Scientist: The target is a periplasmic heavy metal sensor from Salinimicrobium catena, with this sequence: MKPTKKLKLIFFTLFTLFTGSMAFSQAVGQPEPTRDLEMQVGREVARWEDELSLRAKQAALMERKYIEFALKREEVLKTDIPQETKIKQLVALKLQETRDMRDILTGPQYERYLELLEAEADE

The starting minibinder is: DENRRRPEKKREEIQELLDIVRRVIKEIKGEDKNEEIINKILEILEEVVKEIVEVYSDEGDEKEIRIIIKIIFKEIFRFLEQ

Modelled complex:
């Protein structure tokens, strides 16, 4: 299996999880995260914990924020609004998520976080 | 006079961010062949960048914004390609 297929699968899985979970959050207030979402976020945060040498408190806060933003993105995607408006809202959520990481991480950890995100985007 | 300095500084920051967007587009265009989708992403991203500069011009985190724009552009492109 080629490395590029594995990288595309990871990104596609993130988008599929984000988009595929939209149908469930109509009943009341903020939806509860699914077990699958919690497990995927947990694996992603474990990777960040290794790469950034996170303390346990930082990892727990990061996991909570990643779940929060995943649910917010799901709500945007399920809303019947123009596609261009969805994209702008998703961009705003990504900016807010990244700034919340700035509050959780130390300066050096945050700089490395951004460098690793840039490297992933370049792949 | 202060008011004039602020618009000129914001204009320079907007231009720098637009240059970053152009570089990211050049990188993506070399990888991808769907120019119509790329052009639509450009219009959306340029509007978002202008709004960010208007709101956050005093922070001085241009490198941070550049990297975030690159990441967002890649994600939007993959989303629209589906």
């Amino acid at each position: 299996m080629k490395p590029t297929k594995k990288l595309k699968l990871i990104f596609f899985t993130l988008f599929t999880l984000f988009t595929g979970s939209m149908a469930f959050s109509q009943a009341v207030g903020q939806p509860e995260p699914t077990r699958d979402l919690e497990m995927q976020v947990g694996r992603e945060v474990a990777r960040w914990e290794d790469e950034l040498s996170l303390r346990a408190k930082q990892a727990a806060l990061m996991e909570r924020k990643y779940i929060e933003f995943a649910l917010k993105r799901e709500e945007v995607l399920k809303t019947d609004i123009p596609q261009e408006t969805k994209i702008k809202q998703l961009v705003a959520l990504k900016l807010q998520e990244t700034r919340d990481m700035r509050d959780i991480l130390t300066g050096p950890q945050y700089e490395r976080y951004l460098e690793l995100l840039e490297a992933e985007a370049d792949e | 006079d202060e008011n004039r300095r602020r618009p000129e500084k914001k204009r320079e920051e907007i231009q720098e961010l637009l240059d970053i967007v152009r570089r990211v587009i050049k990188e993506i265009k070399g990888e991808d062949k769907n120019e119509e989708i790329i052009n639509k992403i450009l219009e959306i991203l340029e509007e978002v960048v202008k709004e960010i500069v208007e709101v956050y011009s005093d922070e001085g985190d241009e490198k941070e914004i550049r990297i975030i724009i690159k990441i967002i552009f890649k994600e939007i492109f993959r989303f629209l390609e589906q």

Colleague: Every structure and binding outcome here is a computed prediction, and none is a laboratory measurement.

Scientist: The first mutant changes the binder's third helix with E64L, E75K and R78F. What do the original residues touch?

Colleague: E64 forms a salt bridge with the target's R102, hydrogen-bonds to Y110 and rests against Y110 and L114. E75 grazes the target's K94, and R78 lies against its F11. The mutant is predicted to bind far more weakly, with no reliable placement on the target. Removing acids beside basic target residues may be costly, but no single change can be blamed.

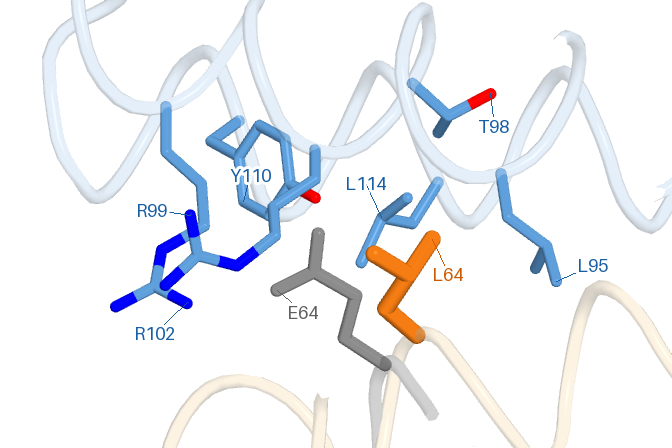
E64L is shown near the target's R102, Y110 and L114, with the old side chain gray, the new one orange and target residues blue. Here and below, any dashes link polar atoms that lie close in one sampled model; only those that persist from model to model count as bonds in the text.

Scientist: What about Y56F, K63E, I67F and L80R?

Colleague: Y56, in helix 2, leans on the target's R99. In helix 3, K63 brushes the target's E115, I67 meets L114 and E118, and L80 meets I87. Predicted binding is much weaker, and the complex is uncertain. Possibly E63 repels the target's acids, or R80 is too polar beside its I87.

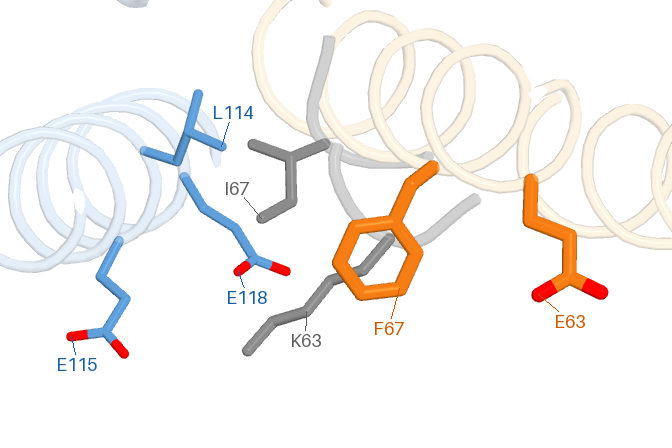
I67F and K63E are overlaid near the target's L114, E115 and E118.

Scientist: And E59D, I67M and I68V?

Colleague: E59, in helix 2, has no lasting contact, I67 sits against the target's L114 and E118, and I68 against its T98. Predicted binding is essentially unchanged, so the starting design remains the parent sequence. D59 pairs with the target's R99 and makes a backbone hydrogen bond with R102. M67 touches L114 and E115, and V68 moves to L114. This region seems to tolerate conservative changes.

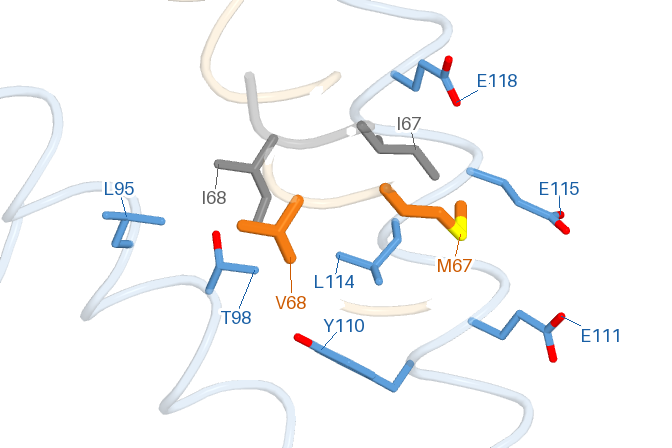
I67M and I68V appear with the target's T98, L114, E115 and E118.

Scientist: What happens with K74W, I76W and R78D?

Colleague: All lie in helix 3. K74 skims the target's A121, I76 nestles against I87 and V91, and R78 touches F11. This mutant is predicted to bind more weakly, and its position is unresolved. Tryptophan may be too bulky at 76, though that is only a guess.

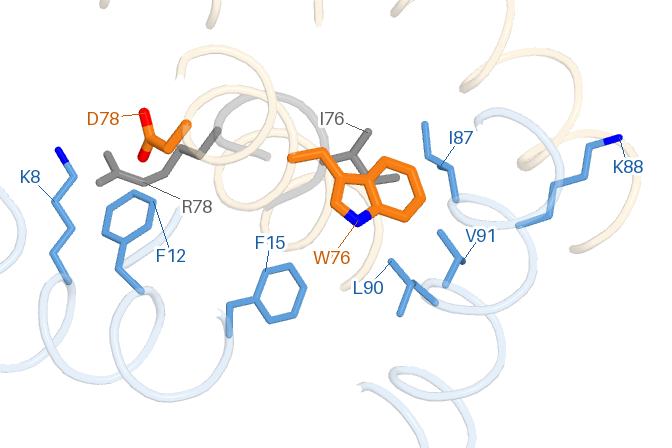
I76W and R78D are drawn near the target's F12, F15, I87 and V91.

Scientist: How about E31L with I71E?

Colleague: E31, in helix 1, keeps no regular contact, while I71, in helix 3, lies against the target's L117. The prediction is weaker binding, without a dependable arrangement. The likelier cause is E71, which puts a charge against a leucine and near the target's acidic E118.

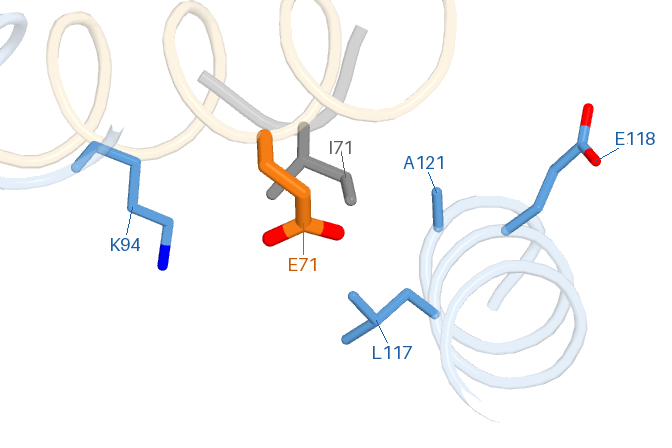
I71E is shown with the target's L117, E118 and A121.

Scientist: What does K63R do alone?

Colleague: K63 only grazes the target's E115. With arginine there, the binder is predicted to bind more weakly. R63 still just grazes E115, and the binder shifts on the target. The contacts don't explain the loss.

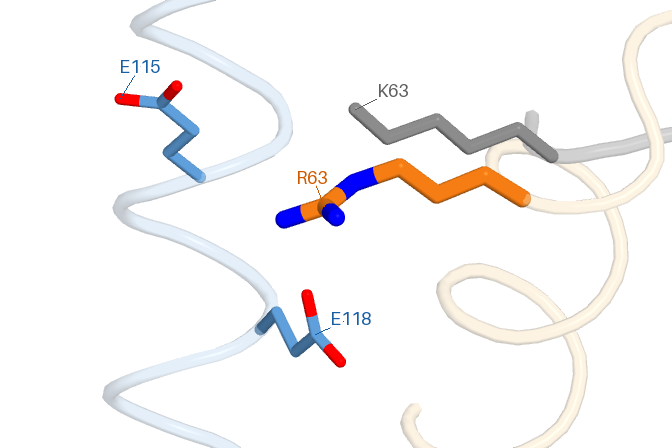
K63R appears beside the target's E115 and E118.

Scientist: Take I44V, E59V, E64D and K70E.

Colleague: I44, in helix 2, touches the target's I87, and E59 has no stable partner. E64 engages the target's R102, Y110 and L114, while K70, in helix 3, forms salt bridges with its E118 and D122. Far weaker binding is predicted, with no trustworthy complex. Reversing the charge at 70 plausibly turns attraction into repulsion, and the shorter V44 and D64 may lose reach.

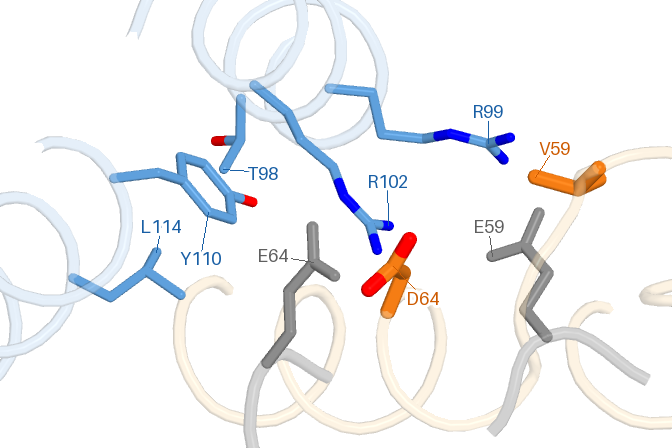
E64D and E59V are overlaid near the target's R99, R102, Y110 and L114.

Scientist: And I72L by itself?

Colleague: I72, in helix 3, rests on the target's V91 and L95. The mutant is predicted to bind more tightly and becomes the parent sequence. L72 keeps those contacts and adds the target's K94, against which the binder's E75 now also settles. Leucine is the same size as isoleucine but branches farther from the backbone, which probably fits this surface better.

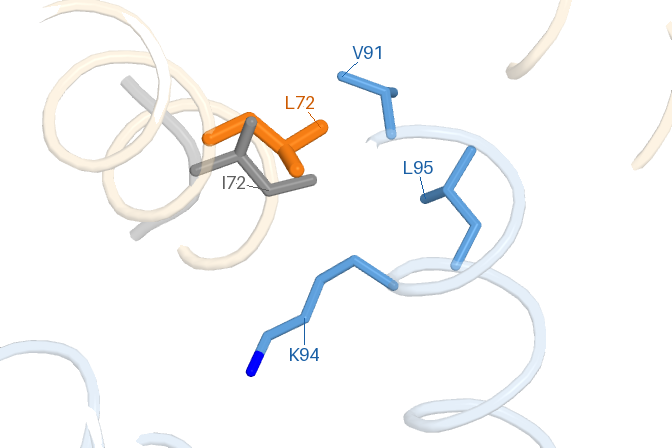
I72L is shown with the target's V91, K94 and L95.

Scientist: What comes of I52F, E75M and I76V?

Colleague: I52, in helix 2, touches the target's L95. E75 meets its F15 and forms a salt bridge with K94, and I76 contacts I87 and V91. Tighter binding is predicted, so these changes enter the parent sequence. F52 spreads over the target's A92, L95 and Q96, M75 covers L90, V91 and K94, and V76 retains I87. Broader nonpolar coverage seems to outweigh lost polar bonds, including those from the binder's E64 to the target's R102 and Y110. The credit can't be divided among the changes.

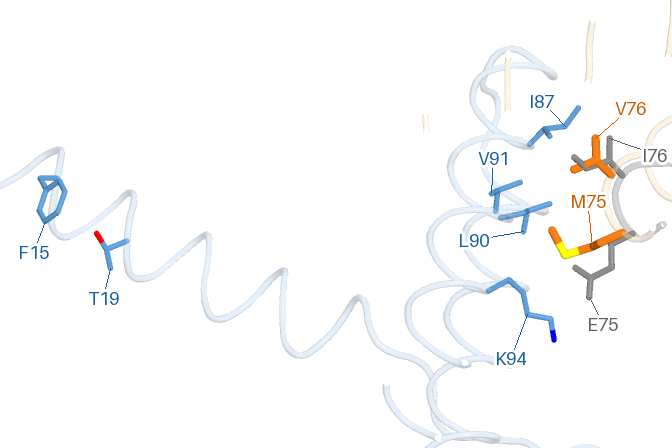
E75M and I76V appear with the target's I87, L90, V91 and K94.

Scientist: How does V48L fare?

Colleague: V48, in helix 2, fits against the target's K88, V91 and A92. The mutant is predicted to bind more weakly. L48 keeps only V91, and the binder's L45, E47 and F52 lose packing, although its E64 regains those polar bonds. In this setting, the longer side chain may disturb how helix 2 sits.

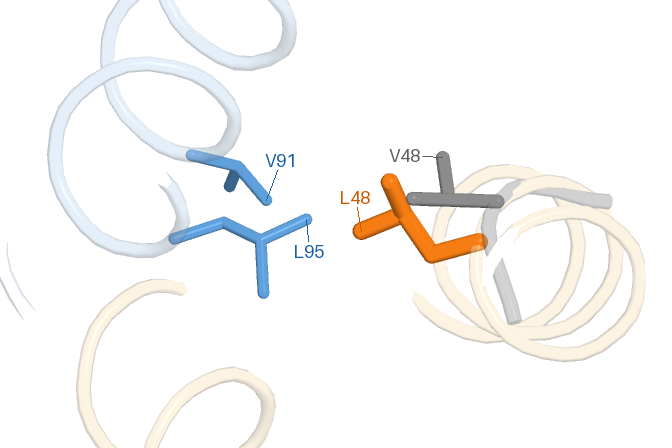
V48L is overlaid beside the target's V91 and L95.

Scientist: Consider K40E, I44G, L45A and V76I.

Colleague: In helix 2, K40 has no persistent contact, I44 meets the target's I87 and K88, and L45 meets V91. V76 also touches the target's I87. The predicted binding is far weaker, with no convincing placement. Glycine and alanine strip away nonpolar surface, and glycine can destabilize a helix, so I suspect those changes most.

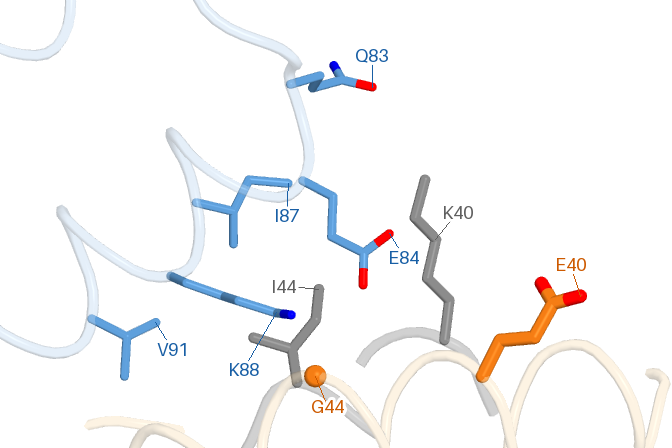
K40E and I44G are overlaid near the target's Q83, E84, I87 and K88.

Scientist: What about E47L, K70H and F79Q?

Colleague: E47, in helix 2, pairs with the target's K88 but lies near its similarly charged E84. K70 pairs with the target's E118 and D122. F79, in helix 3, sits among its L77, Q83, K86, I87 and L90. This mutant is predicted to bind much more weakly. L47 still touches K88 and H70 hydrogen-bonds to E118, but their salt bridges vanish, and Q79 keeps only I87. Losing both charge pairing and the ring's broad contact probably accounts for it.

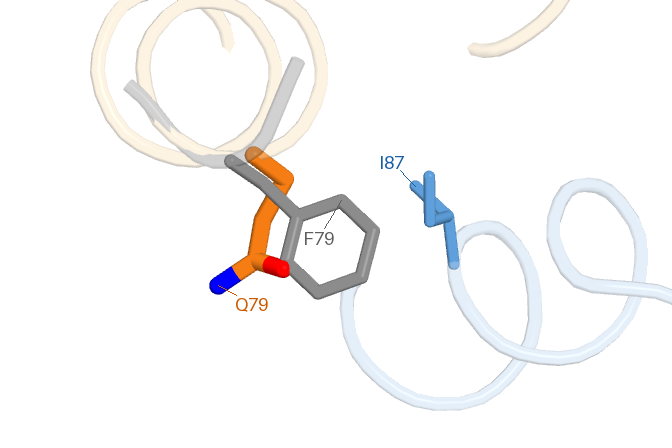
F79Q is overlaid beside the target's I87.

Scientist: And Y56L with D61P?

Colleague: Y56 now lies against the target's L95, and D61, in the loop before helix 3, has no regular partner. The pair is predicted to bind more tightly and joins the parent sequence. L56 hardly reaches L95 and P61 makes no lasting contact, but the binder's D58 gains a backbone hydrogen bond with the target's R102, and its E59 hydrogen-bonds to Y110. Some helix 2 packing is lost. The benefit may be indirect, perhaps through proline shaping the loop.

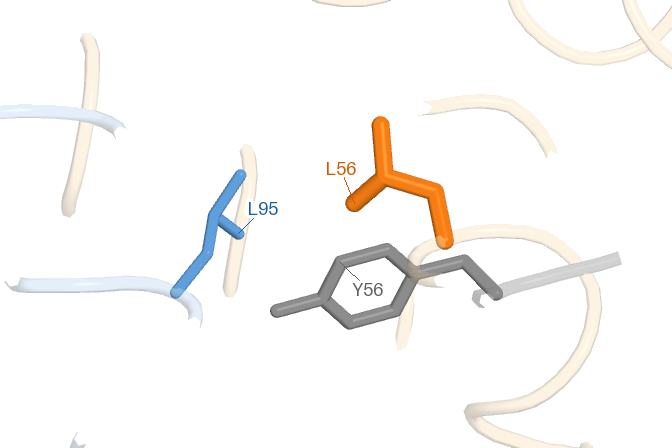
Y56L is overlaid beside the target's L95.

Scientist: What happens with E16M, V48L, K63R and I71V together?

Colleague: E16, in helix 1, has no stable contact. V48 touches the target's V91, K63 pairs with E111 and E115, and I71 meets L117. The prediction is tighter binding, and all these changes are carried forward. M16 still has no partner, L48 reaches the target's K88 as well as V91, R63 keeps E115, and V71 keeps L117. The binder's E51 replaces its E47 as the salt-bridge partner of K88. V48L and K63R each weakened predicted binding alone in earlier parent sequences, so either their effects depend on context or the other changes compensate.

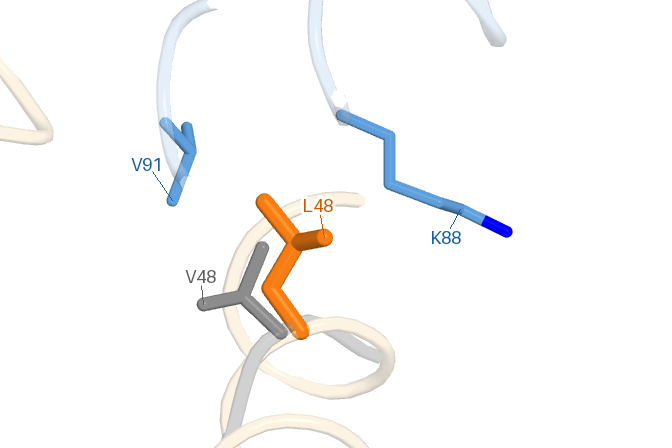
V48L is overlaid beside the target's K88 and V91.

Scientist: How about D58G, V71D and L80R?

Colleague: D58, in helix 2, has that backbone hydrogen bond with the target's R102. V71 rests on the target's L117, and L80 brushes Q83 and I87. A large drop in binding is predicted. The binder shifts, leaving G58 grazing the target's R99, D71 against A121 and R80 without a steady partner. The binder's I44 and F52 also lose nonpolar contacts. As with I71E, an acid seems ill suited to facing L117, though neither change is isolated.

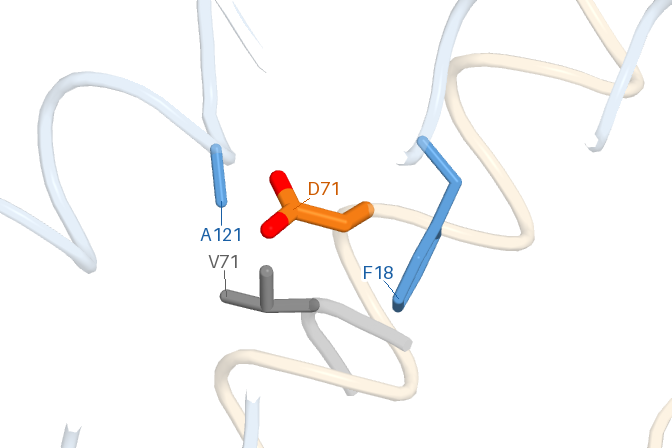
V71D is overlaid near the target's F18 and A121.

Scientist: And E47R, R66Y and F79Y?

Colleague: E47 now lacks a steady partner. R66, in helix 3, pairs with the target's E118, and F79 sits among its L77, Q83, K86, I87 and L90. The mutant is predicted to bind more tightly and becomes the parent sequence. R47 forms a salt bridge with the target's E84, Y66 only skims E118, and Y79 preserves the ring's contacts. The binder's K40 also hydrogen-bonds to the target's Q83. The new charge pair may help, although others are lost and no change is isolated.

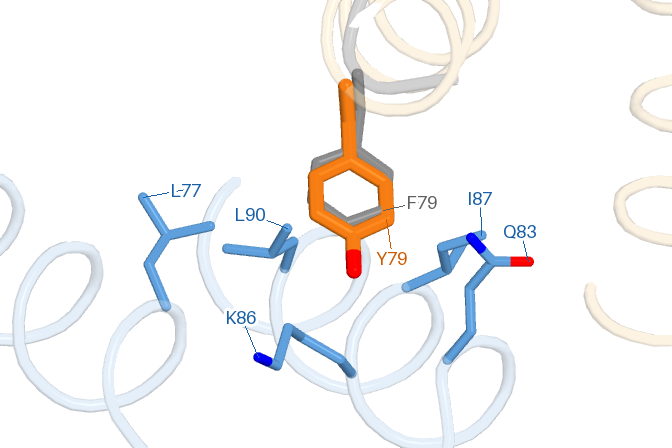
F79Y is shown with the target's L77, Q83, K86, I87 and L90.

Scientist: Which design is best overall?

Colleague: That last mutant, which has a confidently modelled interface and is predicted to bind far more tightly than the starting design. Its sequence is: DENRRRPEKKREEIQMLLDIVRRVIKEIKGEDKNEEIINKILEILERLVKEFVEVLSDEGPEREIYIIIKVLFKMVFRYLEQ

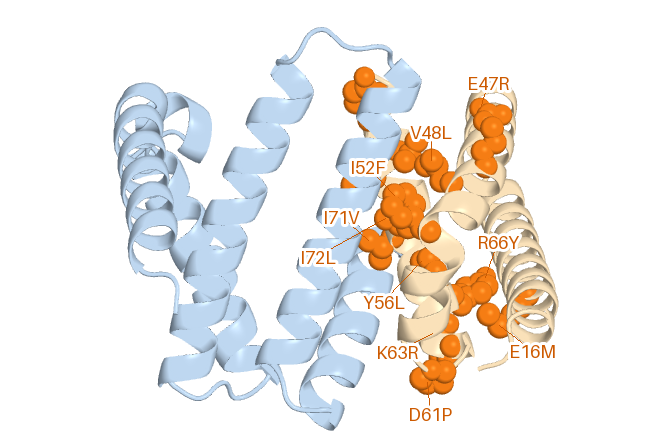
The final complex shows the target in pale blue and the binder in pale orange, with side chains that differ from the start as orange spheres.

Scientist: So what does this target want from a binder?

Colleague: The predictions favor nonpolar side chains from helices 2 and 3 covering the target's I87, L90, V91 and L95. The binder's I44, L48, F52, M75 and V76 do this, along with L72, the only change shown to help on its own. An aromatic ring suits position 79, and aliphatic residues at 67, 68 and 71 suit the target's L114, T98 and L117.

Around that core, the predictions favor complementary charges: the binder's R47 facing the target's E84, E51 facing K88, D58 facing R102, and R63 and K70 facing the acidic patch around E118. They disfavor mutants with acids at 70 or 71, arginine at 80, tryptophan at 76, glutamine at 79, or very small residues at 44 and 45. Those changes all come in combinations, so each warning is an inference.